# Antibody substitutions at the surface of an ArsR family regulator

The target is an ArsR family transcriptional regulator from Alphaproteobacteria.

Target sequence: MDIKQTTSAFAALSQTTRLEALRILIKSGADGMLAGDISDMMEVRQNTMSANLSVLLHAGLVRNEREGRSIRYYADFEGLRGVLAFLMEDCCGGSPEKCQPLINEIACAC

Starting antibody Fv, with heavy (HC) and light (LC) chains each numbered sequentially: VH: EVKLQESGPSLVKPSQTLSLTCSVTGDSISSGQWSWIRQFPGNRLEYMGFVNSRGNALYNPSLKSRISITRDTSKNQYYLDLNSVTTEDTAVYYCANDDDDYWGQGTTVTVSS VL: DIELTQSPATLSVTPGNSVSISCRASQSLELFPEHTPLFWYQQKSHESPRLLIKYVSTLESGIPSRFSGSGSGTDFTLSINSVETEDLAVYFCQQGYNNSVTFGGGTKLEIK

Computed backbone of the complex, before any changes:
């Protein structure tokens, strides 16, 4: 992922609705969630949610699959990895071992 | 094959509560978003709000202190209550499902002494 | 609230000619064009509104191809190529940016 793609990803996440939608999809894991269920859970109009999910899709942070008349969304973990990898490229002044404690604290502290 | 039908009083006195029912056939209101929209004399349309599949509602901020949209999935009906009406609430009231562009025929409500 | 200003308020046209109706938003509806929540409705006399176009330019199923939509940002257009007599109606734009929903004031299309 390059700086332009990373900038696009952060722009997509700089809005509360999109950030919360992505976190819901991360929690849903491999099962994903129907677009209608996301909009109802977040108490957002379906047309508004569809527009916001499209922004996340174009930014490479989610993916979707059509299920009949419905669309199921998933977090795109390869896209998420790409953003984080860009930020951590050459981290800690070229001493990756100094960033490992930070990475470990983030990945699964819960 | 999906039909929405508004019902309720055609005349309501000022300061009273306007209560309307939308009866839905051909689809279940347990999924989707079900809305109320009104049209004033002179054609102006106003989106009032909706109730969703979880029973939660979102309202137009201009109406938020006076409006309630609820549902009864066992009857396949959803409802509009608008409190403290004035003559400015005189309009045609539509129930609608925004997702699939289903609209009722509308019901005219006049607010008058 | 996002205000939508439609122009003209009334439009008179001879069948077979083409027309355009403008909808201007008071603030940008800036999302990707394919998913910008800007919609066009047709309302014939004594009928409820009918959806023509969703997300700026996507024609609703069953709507004639002589209808089209375009625009971005704050400026949107409904176009009707080769107007037919059954197109006599009032036309509304509607936006659903975030949870705000507003309609334009309408444009009456009259047939000469």

Every structure and outcome here reflects how a computer model sees the interface, and none comes from an experiment.

## 1. LC F32D

LC F32, in CDR-L1, rests against target H58. With aspartate there, predicted affinity is essentially unchanged, and the starting design remains the running best. The carboxylate hydrogen-bonds to target S54 and H58, so polar contacts may compensate for the lost ring.

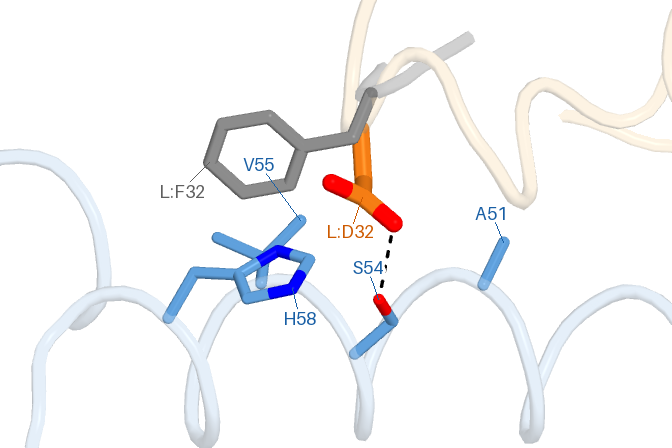
LC F32D near target A51, S54, V55 and H58, with the old side chain gray, the new one orange and target residues blue. Only one of the repeated predictions is pictured each time, with dashes for its possible hydrogen bonds; a bond that most other predictions lack is treated as absent in the text.

## 2. LC L31F and LC G96Y

LC L31 lies against target A51, and the backbone of LC G96, in CDR-L3, hydrogen-bonds to target T48. The variant comes out behind in the prediction and is dropped. It has no reliable pose to inspect, though either new ring could crowd the interface.

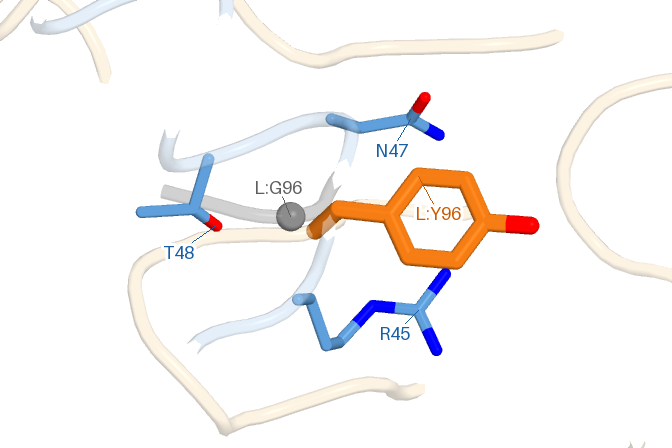
LC G96Y with target R45, N47 and T48.

## 3. HC R54T and LC N99K

HC R54, in CDR-H2, leans on target D40. LC N99, in CDR-L3, touches target V44 and hydrogen-bonds to the backbone of E43 and R45. The modelled interaction gets weaker, so neither substitution stays. The pose is uncertain, but lysine may be a poor replacement for a short amide that pairs with backbone.

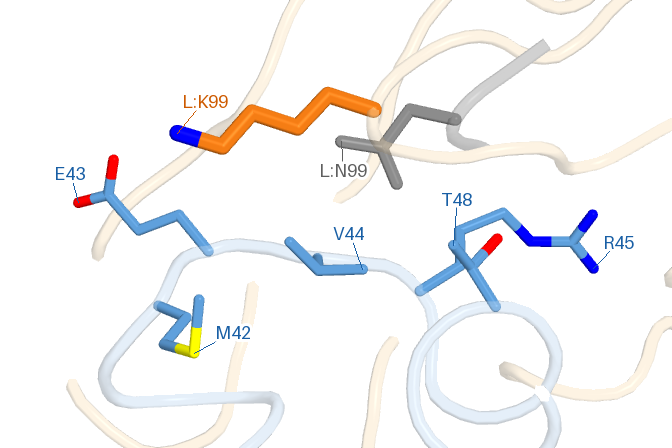
LC N99K beside target M42, E43, V44, R45 and T48.

## 4. LC E30S and LC N98D

LC E30, in CDR-L1, has no steady target contact, while LC N98 bonds to target T48 through its backbone. Predicted affinity rises, and this pair becomes the running best. LC S30 makes no lasting contact either, and LC D98 only grazes target T48, so the contacts leave the gain unexplained.

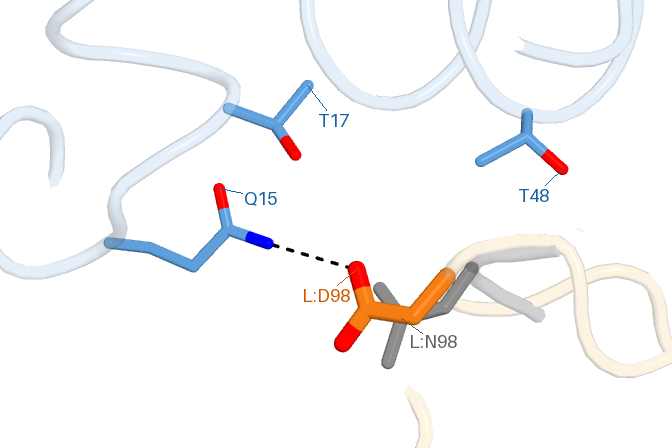
LC N98D with target Q15, T17 and T48.

## 5. LC F32L and LC G96Y

LC F32 now contacts target V55 and H58, and LC G96 supplies a backbone bond to target T48. The variant falls far behind in the prediction and is discarded. No dependable pose emerges. Both variants containing LC G96Y have lost ground, suggesting little room there, although that substitution is never tested alone.

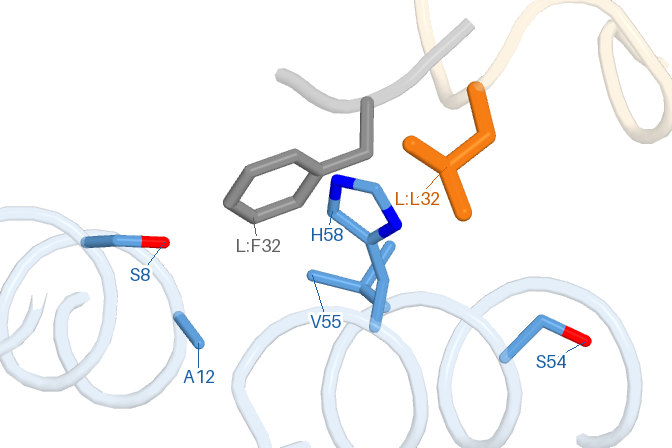
LC F32L near target S8, A12, S54, V55 and H58.

## 6. LC S100N

LC S100, in CDR-L3, makes no consistent contact with the target. Asparagine is predicted to boost binding and joins the running best. It also stays clear of the target, but HC L58 now meets target E43. The benefit may be indirect, perhaps through a shift in the loops.

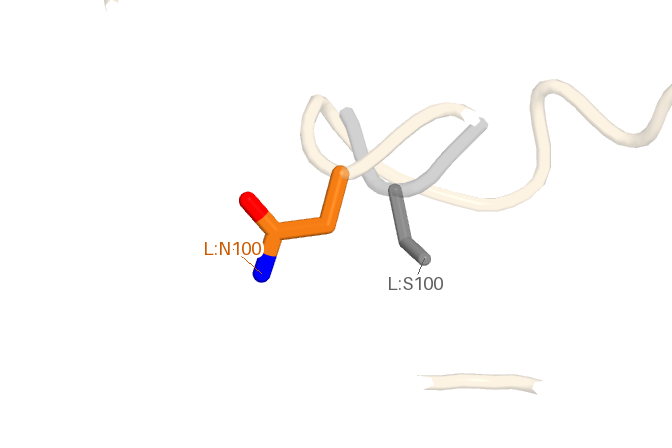
LC S100N, with no target residue near enough to draw.

## 7. LC F32A and LC V101P

LC F32 only brushes target V55 at this stage, and LC V101, in CDR-L3, sits against target R45. The prediction comes out about level, leaving the running best in place. LC A32 contacts target V55 while LC L31 lets go of it, and LC P101 still meets target R45. Small nonpolar side chains seem adequate at both substituted positions.

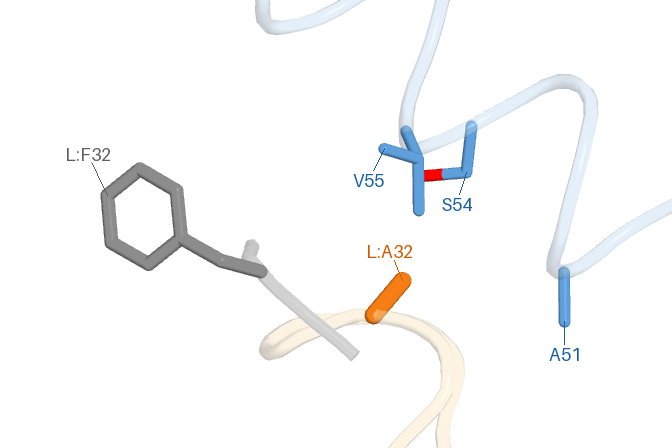
LC F32A with target A51, S54 and V55.

## 8. HC Q33E and LC F32E

HC Q33, in CDR-H1, hydrogen-bonds to target D40 and the backbone of V44 and Q46, and lies along R45 and Q46. LC F32 skims target V55. Predicted affinity falls sharply, and the pair is rejected. Without a trustworthy pose the cause is uncertain, but HC Q33E would replace a hydrogen-bond donor with a negative charge beside acidic target D40.

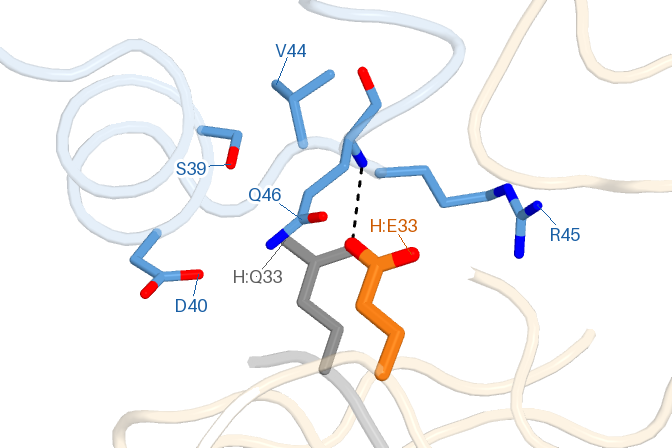
HC Q33E among target S39, D40, V44, R45 and Q46.

## 9. HC N56S and LC P37V

HC N56, in CDR-H2, touches and hydrogen-bonds to target E43, while LC P37, in CDR-L1, rests on target A51. The variant comes out ahead in the prediction and becomes the running best. Serine preserves the bond with a smaller side chain, and valine lightly touches target N47, T48 and A51. LC F32 gains target A11 as LC L31 loses target V55. CDR-L1 may sit more comfortably, but neither substitution can take sole credit.

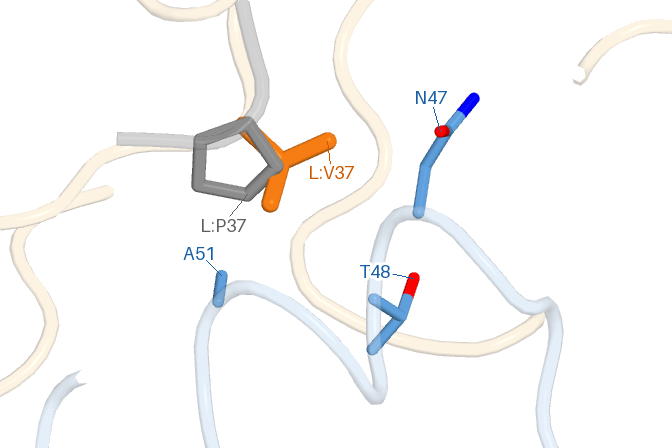
LC P37V with target N47, T48 and A51.

## 10. LC P33D and LC N100P

LC P33, in CDR-L1, lies against target V55 and H58, whereas LC N100 has no steady partner. The pair is predicted to diminish binding and is set aside. Neither new residue holds the target. Although HC F50 gains target V44 and LC L31 gains target A11, contacts from HC S53, L58 and D99 disappear. Removing one proline and adding another may reshape both loops.

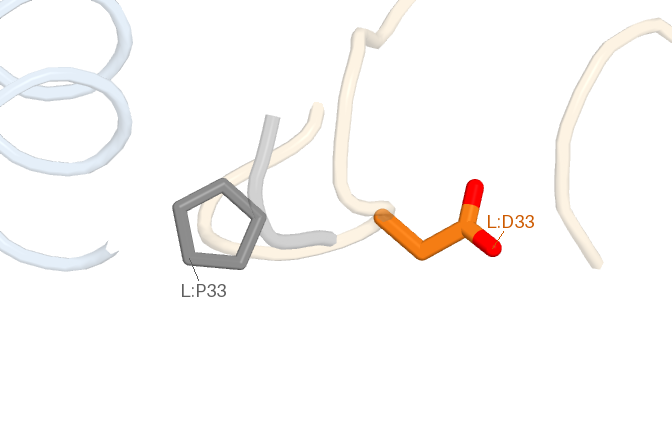
LC P33D, with the old binder laid onto the new pose and no target residue close enough to draw.

## 11. LC P33I and LC N99W

LC P33 contacts target V55 and H58, and LC N99 bonds to the target backbone at E43 and R45. The modelled interaction gets much weaker, and the running best stands. Neither replacement keeps a steady contact, and HC S53 and L58 also lose interactions. Since even hydrophobic isoleucine misses the patch, proline's shape may matter, while tryptophan probably cannot reproduce the amide's bonds.

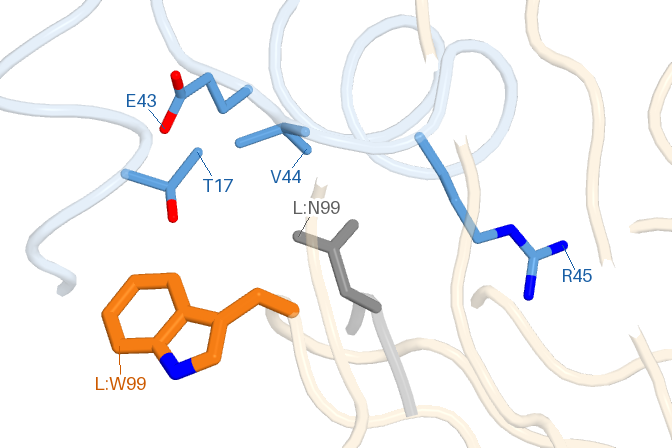
LC N99W near target T17, E43, V44 and R45.

## 12. LC H35Y

LC H35, in CDR-L1, sits against target A51 and S54. Predicted affinity holds about steady, so histidine stays. Tyrosine reaches target S54, V55 and H58, hydrogen-bonding to H58, but gives up A51. This looks like an even trade along the helix.

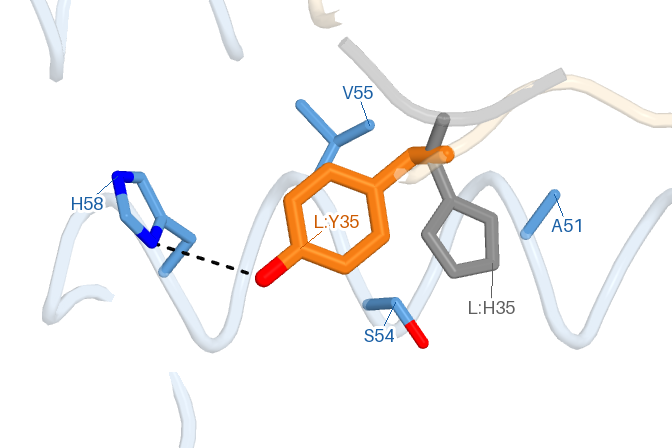
LC H35Y with target A51, S54, V55 and H58.

## 13. HC Q33E and LC V37P

HC Q33 bonds to target D40 and the backbone of V44 and Q46, and LC V37 grazes target N47, T48 and A51. The variant comes out far behind in the prediction and is dropped. Glutamate keeps its contacts with target R45 and Q46 but loses the bonds to D40 and V44. HC S53 and D99 also lose interactions, while the restored proline returns to target A51. Because earlier running bests carried that proline, HC Q33E is the likelier cause, plausibly through repulsion from target D40.

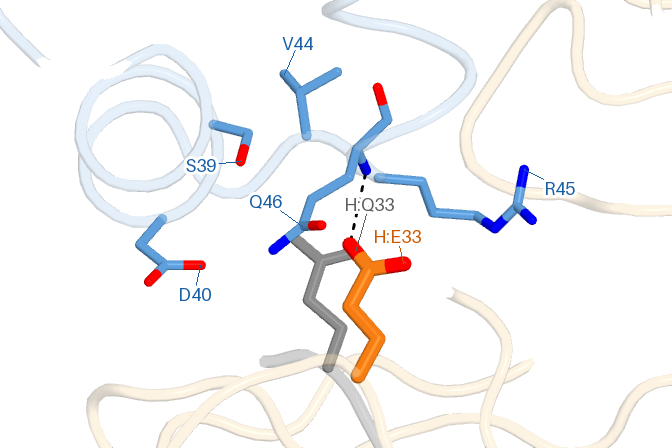
HC Q33E beside target S39, D40, V44, R45 and Q46.

## 14. HC R54D and HC D98G

HC R54 rests on target D40 and M41, and HC D98, in CDR-H3, forms a salt bridge with target R45. Predicted affinity falls, and both original residues stay. HC D54 has no steady contact, and hydrogen bonds from HC Q33, N52 and S53 to target D40 are lost, possibly through charge repulsion. HC D100 takes over the salt bridge and the glycine backbone bonds to target N47, but these repairs apparently fall short.

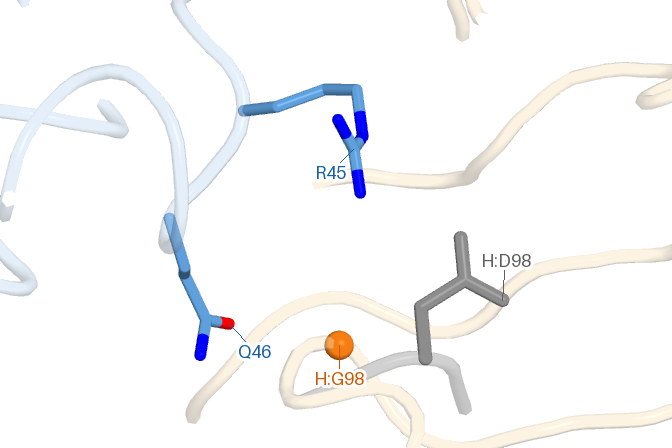
HC D98G with target R45 and Q46.

## 15. HC D98N and LC N99D

HC D98 pairs with target R45, and LC N99 bonds to the target backbone at E43 and R45. This exchange is predicted to diminish binding and is not kept. HC N98 merely brushes target Q46, LC D99 grazes target E43 and V44, and several CDR-H2 contacts vanish. Chemistry probably matters more than size here: asparagine cannot form a salt bridge, and aspartate cannot donate hydrogen bonds to backbone carbonyls.

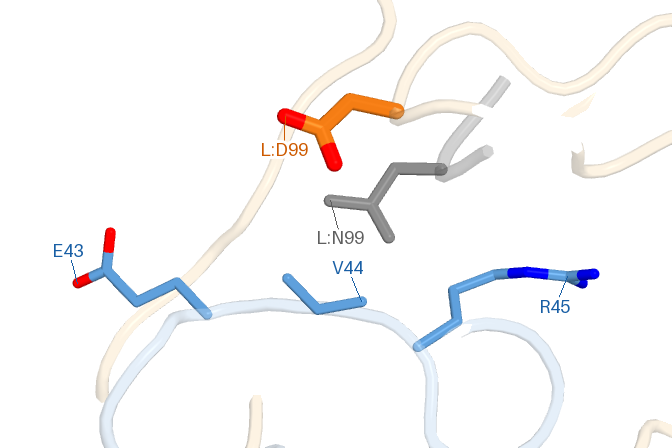
LC N99D with target E43, V44 and R45.

## 16. HC L58V and LC E60Q

HC L58, in CDR-H2, touches target E43, while LC E60, in CDR-L2, has no stable contact. The modelled interaction gets stronger, making this the running best. Valine still meets target E43, and glutamine has no steady partner. HC S53 loses its backbone bond to target D40, and LC F32 leaves target A11. These contacts do not account for the gain.

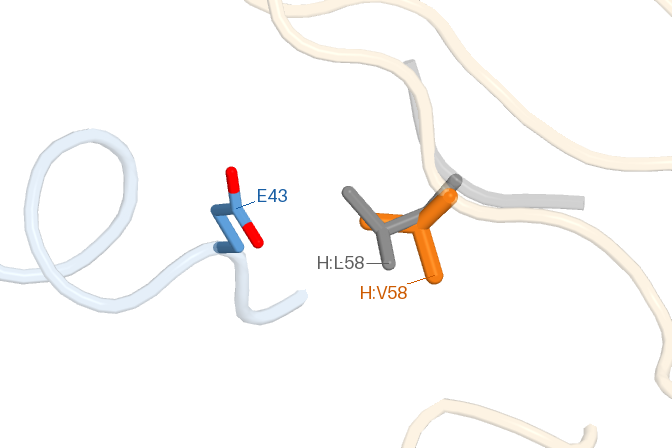
HC L58V next to target E43.

## The overall best design

Variant 16 is the overall best, far ahead of the start in the prediction, with a moderately confident interface. It carries HC N56S and L58V, and LC E30S, P37V, E60Q, N98D and S100N.

Final sequence: VH: EVKLQESGPSLVKPSQTLSLTCSVTGDSISSGQWSWIRQFPGNRLEYMGFVNSRGSAVYNPSLKSRISITRDTSKNQYYLDLNSVTTEDTAVYYCANDDDDYWGQGTTVTVSS VL: DIELTQSPATLSVTPGNSVSISCRASQSLSLFPEHTVLFWYQQKSHESPRLLIKYVSTLQSGIPSRFSGSGSGTDFTLSINSVETEDLAVYFCQQGYDNNVTFGGGTKLEIK

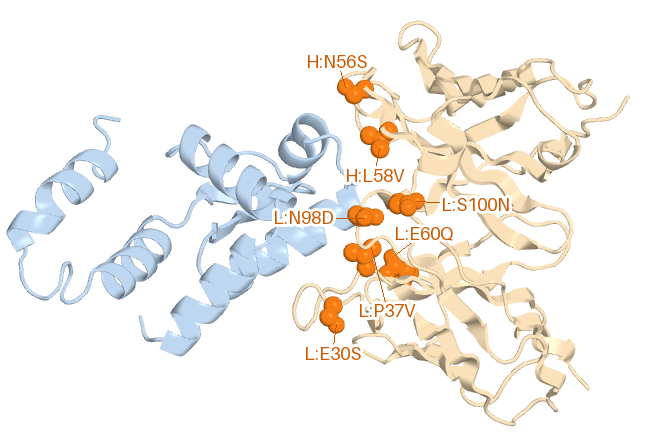
The whole final complex, with the target pale blue, the binder pale orange and side chains that differ from the start as orange spheres.

## What this target wants from a binder

The predictions favor a polar grip on target D40 through T48. Target D40 takes hydrogen bonds from neutral HC Q33, N52 and S53, with HC R54 alongside. Target R45 pairs with acidic HC D98 and lies against aromatic HC Y47 and F50 and compact LC V101. The target backbone from E43 to Q46 suits the amides of HC Q33 and LC N99, while the E43 side chain accepts a small donor at HC 56 and a nonpolar neighbor at HC 58. Target N47 is held by LC F39, K54 and Y55, and target T48 by the backbone of LC G96.

Farther along the target helix, LC 32 and 35 tolerate some variety, though the predictions favor keeping LC P33. They disfavor new acids near target D40, removing the charge of HC D98, replacing LC N99 and putting tyrosine at LC 96, with the caution that each of these was tried only alongside another substitution.